The target is a LapB rubredoxin metal binding domain-containing protein from a Candidatus Rokubacteria bacterium. Its binding site is largely helical, with a hydrophobic patch of Phe23, Leu26 and Met28 beside the acidic Glu25, Glu27, Asp30 and Glu31. Arg59 and Arg60 contribute from a separate helical stretch.

Target sequence: MPAGRSRTSRARRALAVALGRVFLELEMLDEAADQFEKVEVRAPGSAVVHALLGAVFERRGETREAFEEYRRALLLGHAFDWPFRCEACGAAAPMWQDRCAQCRRWNSLRAAGA

Starting antibody Fv: VH: EVQLQQSGAELVKPGASVKLSCKASGYTFTDHLMHWVKQRPGRGLEWIGRIFPLLDIVKYNLKFKSKATLTVDKPSSTAYMQLSSLTSEDSAVYYCARQVIGPELGLDYWGQGTTLTVSS VL: QAVVTQESALTTSPGETVTLTCRSSTGAVTLGHRVNWVQEKPRHLFTGLIGGTLNRFPGVPARFSGSLIGNKAALTITGAQTEDEAIYFCALWYNDRVVFGGGTKLTVL

The two are predicted to dock like this:
């Protein structure tokens, strides 16, 4: 039984990603998806793998499925964890601003966790 | 210069099998997918399938999945298509065509065609 | 199964601009269909012209261009020449499967 983080397991996942990317470049979309799905089973929290599956769906013209995979990649990459929150109303902002966009209070945005 | 040289015309009887060849030159055979296409007069072009020569990975049009078998011989840079259980519906001109690599995806070079006549 | 439709025949004159179209039964043609245009001249001489919807293959004359117009793919020949008289096929890629149109016979008079 292989250990979870063994060199063999990591090497196998890297090979599957590399092979899937070759298949994607050659427009062998079913074969690419098969490789990326193998990695997804073993590493379901990989933002990169979901982005690659999104690319497969996009090239297939399956826009809804591509959107869902890209959205999963963004969530797994914490793209929606905005660094600032309004101390008055709790609204999130992607960067500091002098005025909260939601409640319009001046100088209320603070870094997340403060 | 890229060339795809196909085998000569075939006259065969119904129920037989035939193996058509496509010899590639002027490029790295294993880098490019090879496609096969059927042309009947007045019926346009039908895609049969394609093969990735490096790994022997094939995709077929479902219509041809029981009819055609795609193979390659890497040392001779030759692609093959075997057609089985021939009927008059298999009488056609058959082409091999190379797939490009990269964003301009498509079939850039074509063989000269092999005419197959199935006649009783 | 998807059906790809082209004009059966078009006539033009030397120096004129002509546009051939290619339509999918499944809906609008998009960049995801990676449209391929091929030319057939007499004695089964097939030559690829355009791949990936927009891209001329090396050595193809600049008068040939690929585009999307409305819901269709298009091949435009700007300044048609007598040697452009041929049958033109489009091919649409559905996933990694290929479907050809019926072909357009272009006559240049």
């Amino acid at each position: 039984m292989p250990a979870g983080r063994s060199r063999t397991s990591r090497a196998r996942r890297a090979l599957a990603v590399a092979l899937g990317r070759v298949f994607l470049e050659l427009e062998m979309l079913d074969e690419a998806a098969d490789q990326f799905e193998k990695v997804e089973v073993r590493a379901p929290g990989s933002a990169v793998v979901h982005a690659l599956l999104g690319a497969v769906f996009e090239r297939r013209g399956e826009t809804r499925e591509a959107f869902e995979e890209y959205r999963r990649a963004l969530l797994l990459g914490h793209a929606f964890d905005w660094p600032f929150r309004c101390e008055a109303c709790g609204a999130a902002a992607p960067m500091w601003q002098d005025r909260c966009a939601q409640c319009r209070r001046w100088n209320s945005l603070r870094a997340a966790g403060a | 210069e890229v060339q795809l040289q196909q085998s000569g015309a075939e006259l065969v009887k119904p129920g037989a099998s035939v193996k058509l060849s496509c010899k590639a030159s002027g490029y790295t055979f294993t880098d490019h997918l090879m496609h096969w296409v059927k042309q009947r007069p007045g019926r346009g072009l039908e895609w049969i399938g394609r093969i990735f020569p490096l790994l022997d990975i094939v995709k077929y049009n479902l219509k041809f999945k029981s009819k055609a078998t795609l193979t390659v011989d890497k040392p001779s840079s030759t692609a093959y298509m075997q057609l089985s259980s021939l009927t008059s519906e298999d009488s056609a001109v058959y082409y091999c065509a190379r797939q490009v690599i990269g964003p301009e995806l498509g079939l850039d070079y074509w063989g000269q065609g092999t005419t197959l006549t199935v006649s009783s | 199964q998807a059906v790809v439709t082209q004009e059966s025949a078009l006539t033009t004159s030397p120096g004129e601009t002509v546009t051939l179209t290619c339509r999918s039964s499944t809906g609008a043609v998009t960049l995801g269909h990676r449209v391929n245009w091929v030319q057939e001249k007499p004695r089964h001489l097939f030559t690829g012209l355009i791949g990936g919807t927009l891209n001329r293959f090396p050595g193809v004359p600049a008068r040939f261009s690929g585009s999307l117009i409305g819901n269709k793919a298009a091949l435009t020949i700007t300044g048609a020449q007598t040697e452009d008289e041929a049958i033109y096929f489009c091919a649409l890629w559905y996933n990694d499967r290929v479907v050809f149109g019926g072909g357009t016979k272009l006559t240049v008079l």

Binder residues carry H: for the heavy chain or L: for the light chain, target residues have no prefix, and numbering is sequential along each chain. All structures and outcomes here come from computer prediction, with nothing measured in a laboratory. Each design is built on and compared with the reference, the best design so far, beginning with the starting Fv.

Problem: What does H:p.Lys59Phe + L:p.Gly32Leu do, in CDR-H2 and CDR-L1?

Solution: It is predicted to destabilize the complex greatly, and the reference stays. H:Lys59 forms a salt bridge with Asp30, while L:Gly32 only grazes Arg59. The variant cannot be placed reliably on the target. Phenylalanine cannot pair with a carboxylate and leucine needs room that glycine does not, so either swap could be responsible.

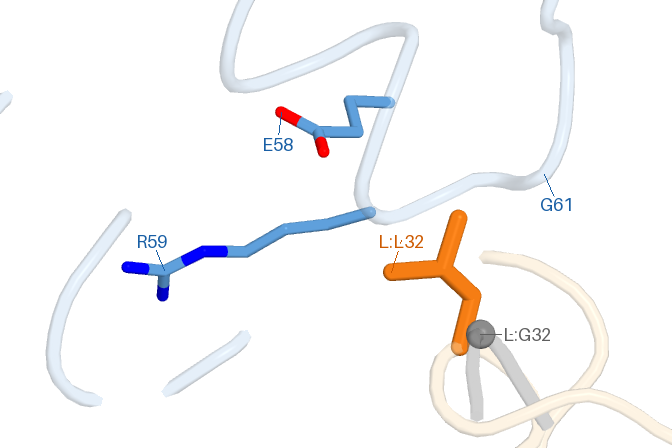
L:p.Gly32Leu is overlaid on the reference pose near Glu58, Arg59 and Gly61, with the old side chain gray, the new one orange and target residues blue. Here and below, any dashes link polar atoms that lie close in one sampled model; a bond that most other predictions lack is treated as absent in the text.

Problem: How does H:p.Asp31Ser + H:p.Ile101Ser fare, in CDR-H1 and CDR-H3?

Solution: Predicted affinity is higher, and both swaps enter the reference. H:Ile101 has no consistent contact, whereas H:Ser101 rests against Leu26 and hydrogen-bonds to its backbone. H:Ser31 merely brushes Leu26, like the aspartate before it, but removes a negative charge facing an acidic site. Either change may help. Elsewhere, H:Lys59 gains packing against Asp30, and L:Arg34 loses its packing on Glu27 and its hydrogen bond to the Arg59 backbone.

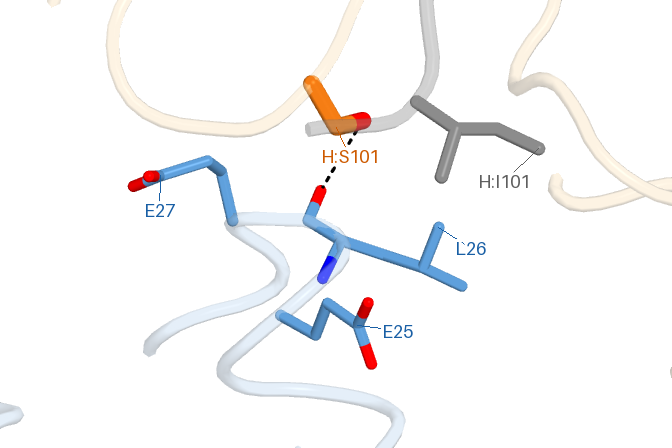
H:p.Ile101Ser is shown with Glu25, Leu26 and Glu27.

Problem: What follows from H:p.Gln99Phe + H:p.Ser101Trp, both in CDR-H3?

Solution: This is a far poorer predicted binder, so the reference holds. H:Gln99 and H:Ser101 each hydrogen-bond to the Leu26 backbone, and with aromatic rings in their place no dependable binding arrangement emerges. The rings plausibly crowd a spot that suits smaller polar groups.

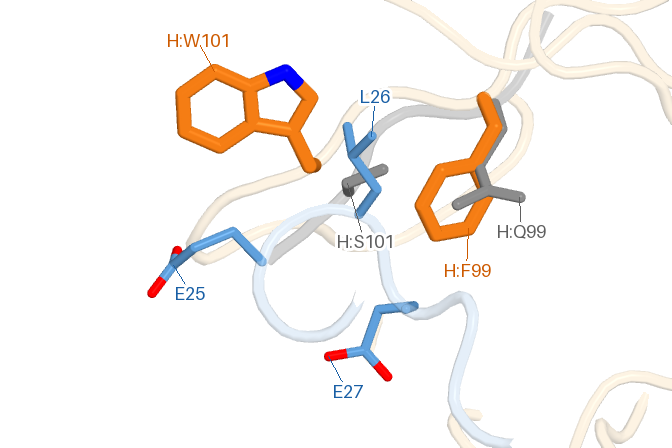
H:p.Ser101Trp and H:p.Gln99Phe appear beside Glu25, Leu26 and Glu27.

Problem: What is the effect of H:p.Ser31Thr + L:p.Arg34Lys, in CDR-H1 and CDR-L1?

Solution: Predicted affinity is essentially unchanged, and the reference is retained. H:Thr31 skims Leu26 just as serine does. L:Lys34 preserves the arginine's salt bridge with Glu27, adding packing there and a hydrogen bond to the Arg59 backbone, while H:Ser101 loses its bond to Leu26. Either basic side chain seems able to serve Glu27.

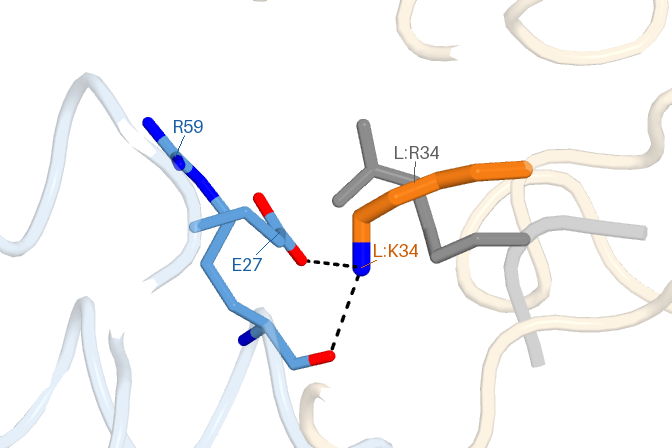
L:p.Arg34Lys is drawn with Glu27 and Arg59.

Problem: How does CDR-H2 respond to H:p.Phe52Tyr + H:p.Lys59Pro?

Solution: The pair is computed to be highly unfavorable and is dropped. H:Phe52 lies against Phe23, Leu26 and Met28, but tyrosine retains only the latter two. H:Pro59 gives up the lysine's salt bridge and packing with Asp30 and scarcely reaches Glu31. H:Arg50 also loses Met28 and its salt bridge with Glu31, and L:Asn95 loses its hydrogen bond to Asp30. A new bond from the H:Gly102 backbone to Glu27 apparently cannot offset this wider loosening.

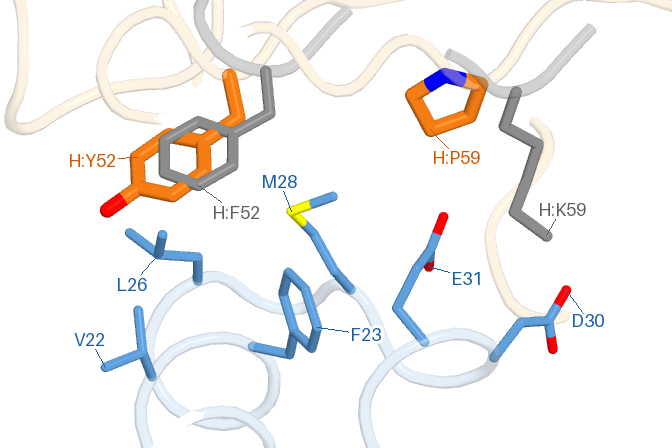
H:p.Phe52Tyr and H:p.Lys59Pro are shown among Val22, Phe23, Leu26, Met28, Asp30 and Glu31.

Problem: What happens in CDR-L3 with L:p.Asn95Asp + L:p.Asp96Tyr?

Solution: These swaps are expected to reduce affinity, leaving the reference in place. L:Asn95 hydrogen-bonds to Asp30 and Arg60 and leans on Arg60, whereas L:Asp95 only grazes Asp30. L:Tyr96 removes a negative charge close to Asp30 and Glu31 but finds no lasting contact, and H:Lys59 loses its packing on Asp30. A likely cost is the amide, which can donate a hydrogen bond to Asp30 where a carboxylate is repelled.

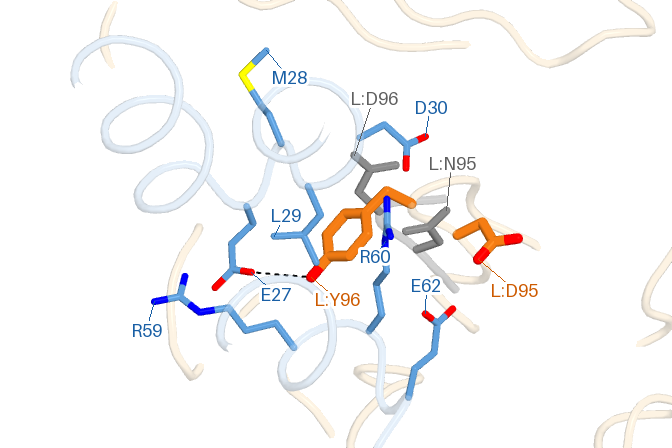
L:p.Asn95Asp and L:p.Asp96Tyr are drawn with nearby target residues, including Asp30, Arg59 and Arg60.

Problem: Where does H:p.Arg50Ser + H:p.Ile57Val, in CDR-H2, leave the complex?

Solution: Predicted affinity is much lower, and neither swap is kept. H:Arg50 lies along Met28 and forms a salt bridge with Glu31, while H:Ile57 covers Phe23, Met28 and Glu31. The variant has no trustworthy pose. Shortening both side chains probably uncovers the hydrophobic patch, and serine offers Glu31 no countercharge.

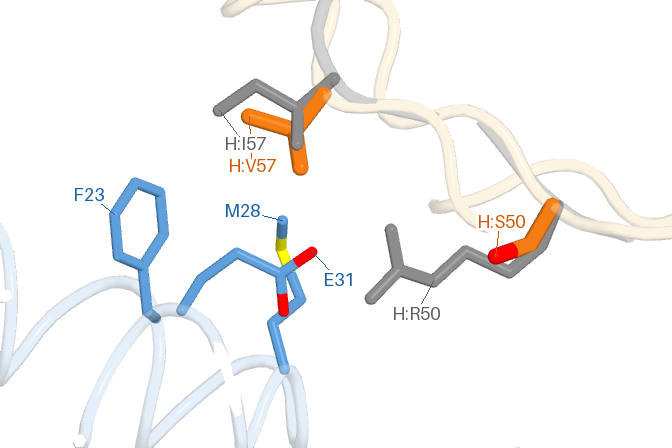
H:p.Ile57Val and H:p.Arg50Ser are superimposed on the reference pose beside Phe23, Met28 and Glu31.

Problem: What comes of H:p.Ser101Leu + H:p.Leu105Pro in CDR-H3?

Solution: The design is a poorer predicted binder and is set aside. H:Leu101 hardly meets Leu26, losing the serine's packing and backbone hydrogen bond. H:Pro105 still rests on Glu27, as leucine does. The result fits a preference for a small polar residue at H:101, though proline could also constrain the loop unhelpfully.

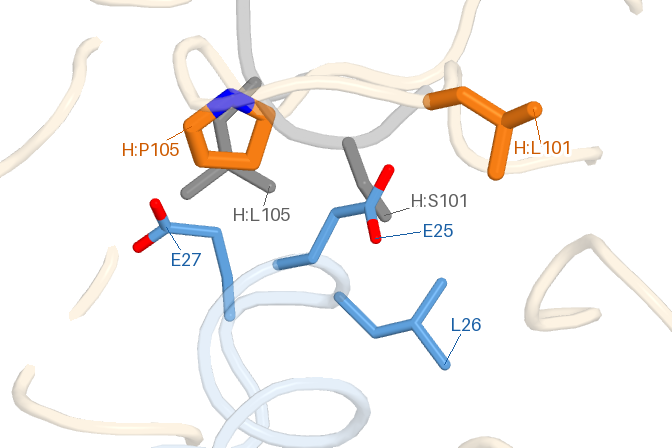
H:p.Ser101Leu and H:p.Leu105Pro appear with Glu25, Leu26 and Glu27.

Problem: How does H:p.Leu33Met + H:p.Gly102Ser perform, in CDR-H1 and CDR-H3?

Solution: It is predicted to destabilize the complex severely, so the reference stands. H:Leu33 nestles against Leu26 and Met28, and H:Gly102 lightly touches Glu25 and Glu27. The variant's placement is too uncertain to read contacts from. Methionine may fit the patch less well than branched leucine, or the loop may need glycine's flexibility.

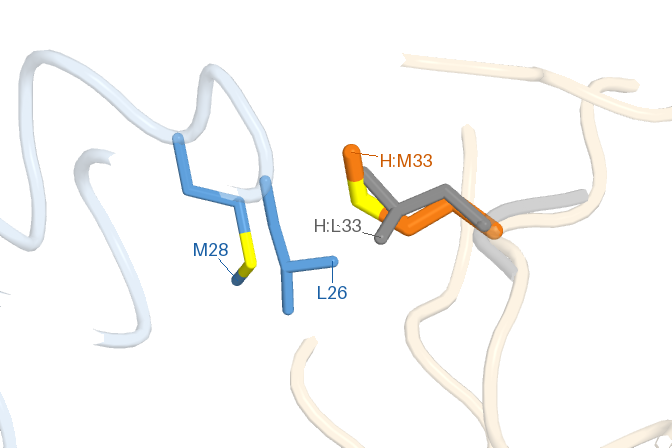
H:p.Leu33Met is shown next to Leu26 and Met28.

Problem: What does H:p.Leu105Arg + L:p.Arg34Leu do, in CDR-H3 and CDR-L1?

Solution: The exchange is computed to be unfavorable and is not adopted. H:Arg105 keeps the leucine's packing on Glu27 and adds a salt bridge, while L:Leu34 trades the arginine's salt bridge for packing alone. H:Ser101 lets go of Leu26, and H:Lys59 no longer packs against Asp30. Glu27 still has a basic partner, which suggests that the position of the charge, or the bulk that carries it, matters too.

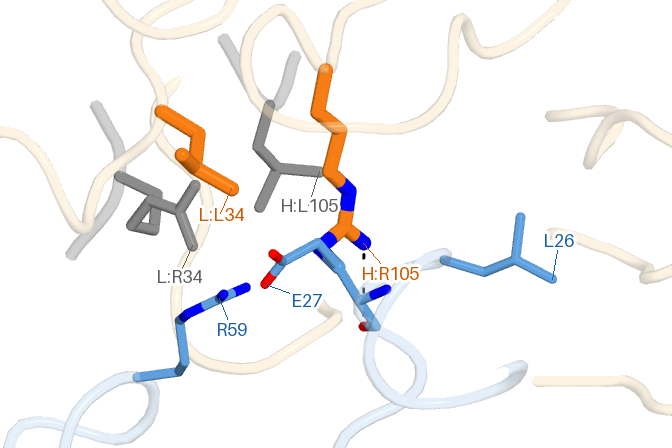
H:p.Leu105Arg and L:p.Arg34Leu are drawn with Leu26, Glu27 and Arg59.

Problem: What is the outcome of H:p.Gln99His + H:p.Leu105Ala in CDR-H3?

Solution: The pair is expected to enhance affinity and becomes the reference. The hydrogen bond from H:Gln99 to the Leu26 backbone gives way to one from H:His99 to Glu27, and H:Ala105 only brushes Glu27 where leucine presses on it. The smaller residue may give histidine room to reach the carboxylate. H:Phe52 picks up Val22, L:Asp96 meets Met28, and L:Arg34 regains its bond to the Arg59 backbone. In exchange, H:Ser101 releases Leu26 and H:Lys59 loses its packing on Asp30.

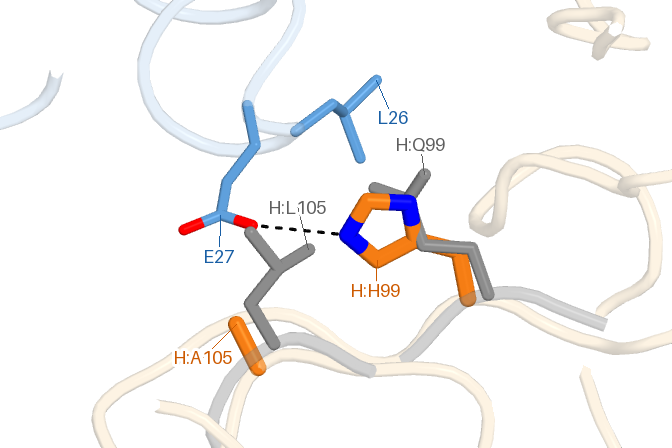
H:p.Gln99His and H:p.Leu105Ala are shown with Leu26 and Glu27.

Problem: What does H:p.Pro103Lys + H:p.Glu104Pro bring to CDR-H3?

Solution: This is a better predicted binder, and both swaps are carried forward. Neither position contacts the target consistently, before or after, but H:Ser101 now packs against Glu25 and Leu26, and H:Lys59 against Asp30. The effect appears indirect: moving the proline may reshape the loop, and the more positive charge may suit the acidic site.

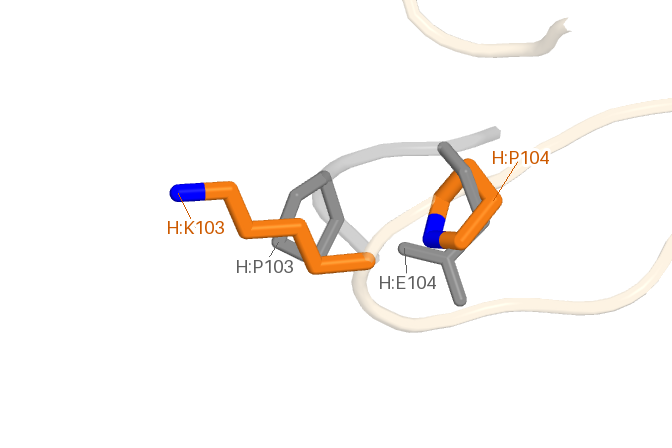
H:p.Pro103Lys and H:p.Glu104Pro are shown with no target residue near enough to draw.

Problem: How does H:p.Lys59Arg + H:p.Ala105Tyr fare, in CDR-H2 and CDR-H3?

Solution: Predicted affinity is far lower, and the reference remains. H:Lys59 packs and pairs with Asp30, and H:Ala105 sits against Glu27, but the variant yields no convincing complex. Arginine keeps the positive charge, so the trouble may lie in its broader tip or in tyrosine's bulk beside Glu27.

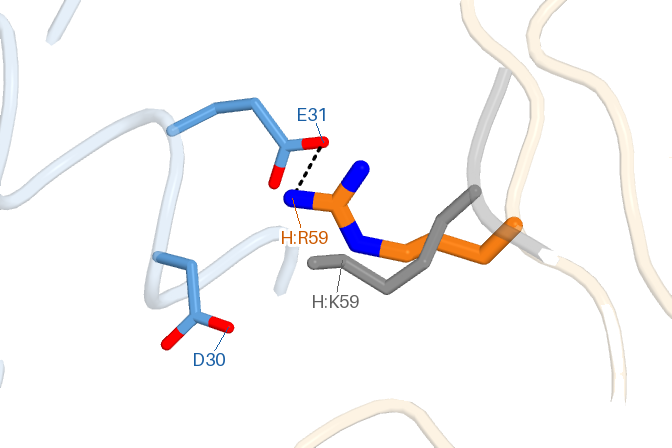
H:p.Lys59Arg appears beside Asp30 and Glu31.

Problem: What follows from H:p.Pro104Glu + L:p.Leu31Thr, in CDR-H3 and CDR-L1?

Solution: The design is computed to be unfavorable and is discarded. Neither position holds a contact in either form, yet H:Ser101 comes away from Glu25 and Leu26. That packing arrives with H:Pro104 and leaves with it, suggesting that proline helps position the loop, although the light-chain swap may contribute.

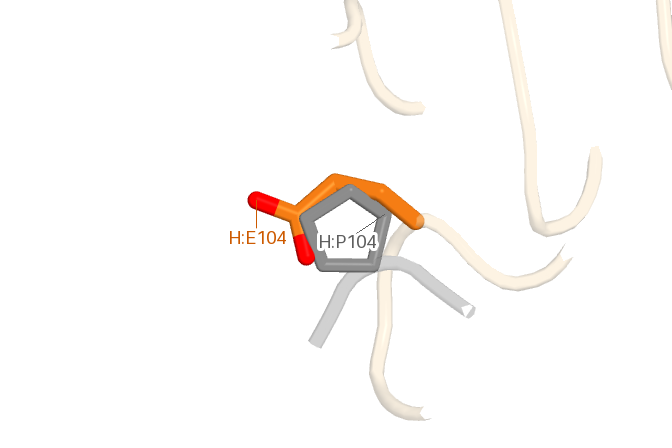
H:p.Pro104Glu is shown without any target residue in drawing range.

Problem: What is the effect of H:p.Leu33Tyr + L:p.Arg97Lys, in CDR-H1 and CDR-L3?

Solution: It is expected to reduce affinity sharply, so the reference is unchanged. H:Leu33 packs against Leu26 and Met28, whereas L:Arg97 has no regular target partner. The variant cannot be docked with any certainty. Suspicion falls mainly on tyrosine, which may be too large for the leucine's place.

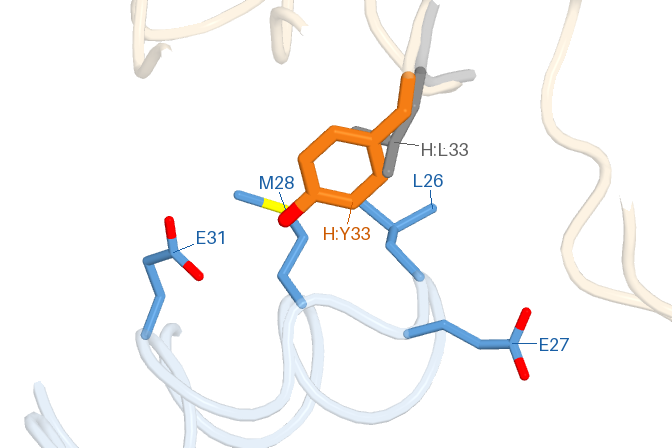
H:p.Leu33Tyr is laid over the reference pose with Leu26, Glu27, Met28 and Glu31.

Problem: And what of H:p.Leu33Tyr + H:p.Leu55Trp, in CDR-H1 and CDR-H2?

Solution: This is a much poorer predicted binder and is also dropped. H:Leu55 touches Phe23, adjoining the surface that H:Leu33 covers, and the aromatic pair leaves the binding mode unresolved. A second large setback with H:Tyr33 strengthens the case against it, while tryptophan's own effect remains unknown.

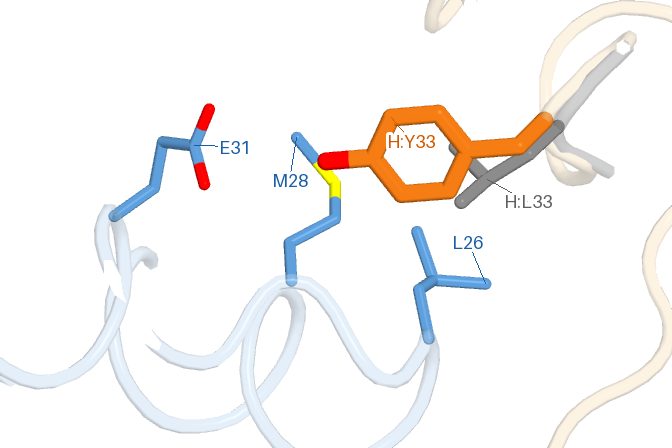
H:p.Leu33Tyr is overlaid on the reference pose near Leu26, Met28 and Glu31.

Problem: What happens with H:p.Lys59Ser + L:p.Arg34Thr, in CDR-H2 and CDR-L1?

Solution: The swaps are predicted to destabilize the complex greatly, and the reference is kept. H:Ser59 loses the lysine's packing and salt bridge with Asp30. L:Thr34 hydrogen-bonds to Arg59, whose backbone the arginine binds, but abandons the salt bridge with Glu27. L:Asn95 gains a bond to Arg60, while H:Ser101 loses Glu25 and H:Ala105 loses Glu27. Short neutral side chains seem poor substitutes for long basic ones against these acids.

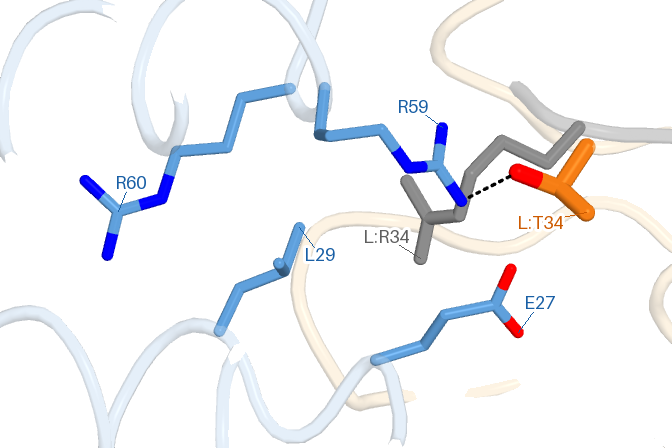
L:p.Arg34Thr is drawn with Glu27, Leu29, Arg59 and Arg60.

The best design overall carries H:p.Asp31Ser + H:p.Gln99His + H:p.Ile101Ser + H:p.Pro103Lys + H:p.Glu104Pro + H:p.Leu105Ala, with the light chain unchanged. It is a far better predicted binder than the starting Fv, and its interface is modelled with confidence.

Final sequence: VH: EVQLQQSGAELVKPGASVKLSCKASGYTFTSHLMHWVKQRPGRGLEWIGRIFPLLDIVKYNLKFKSKATLTVDKPSSTAYMQLSSLTSEDSAVYYCARHVSGKPAGLDYWGQGTTLTVSS VL: QAVVTQESALTTSPGETVTLTCRSSTGAVTLGHRVNWVQEKPRHLFTGLIGGTLNRFPGVPARFSGSLIGNKAALTITGAQTEDEAIYFCALWYNDRVVFGGGTKLTVL

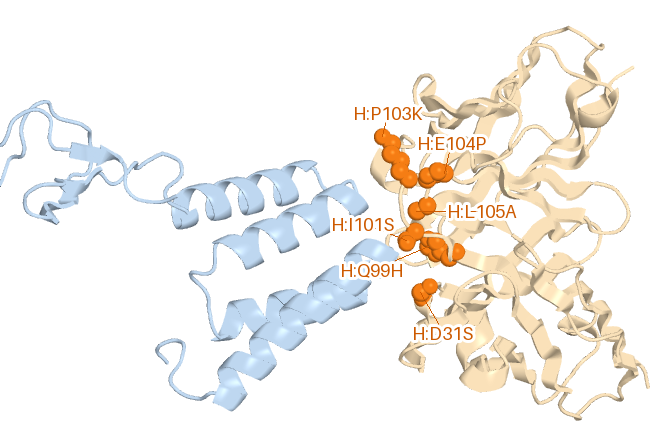
The whole final complex shows the target in pale blue, the binder in pale orange and the side chains that differ from the start as orange spheres.

Because the swaps come in pairs, preferences at single positions remain inferences. The predictions favor a close hydrophobic cover over Phe23, Leu26 and Met28, supplied by H:Leu33, H:Phe52, H:Leu55 and H:Ile57. Around it they favor long basic side chains: H:Arg50 for Glu31, H:Lys59 for Asp30, and arginine or lysine at L:34 for Glu27. CDR-L3 completes the rim, with L:Asn95 against Arg60 and L:Asp96 hydrogen-bonding to the backbone of Leu29 and Asp30 despite the nearby like charges.

In CDR-H3, the favored combination is a hydrogen-bonding H:His99 and a small H:Ala105 at Glu27, with a small H:Ser101 against Glu25 and Leu26, apparently supported by H:Lys103 and H:Pro104. The predictions argue against bulky aromatics at H:33, H:99, H:101 and H:105, an acid at L:95, and removing the basic partners of the target's carboxylates. Even arginine at H:59 deserves caution, since every design that replaces that lysine has much lower predicted affinity.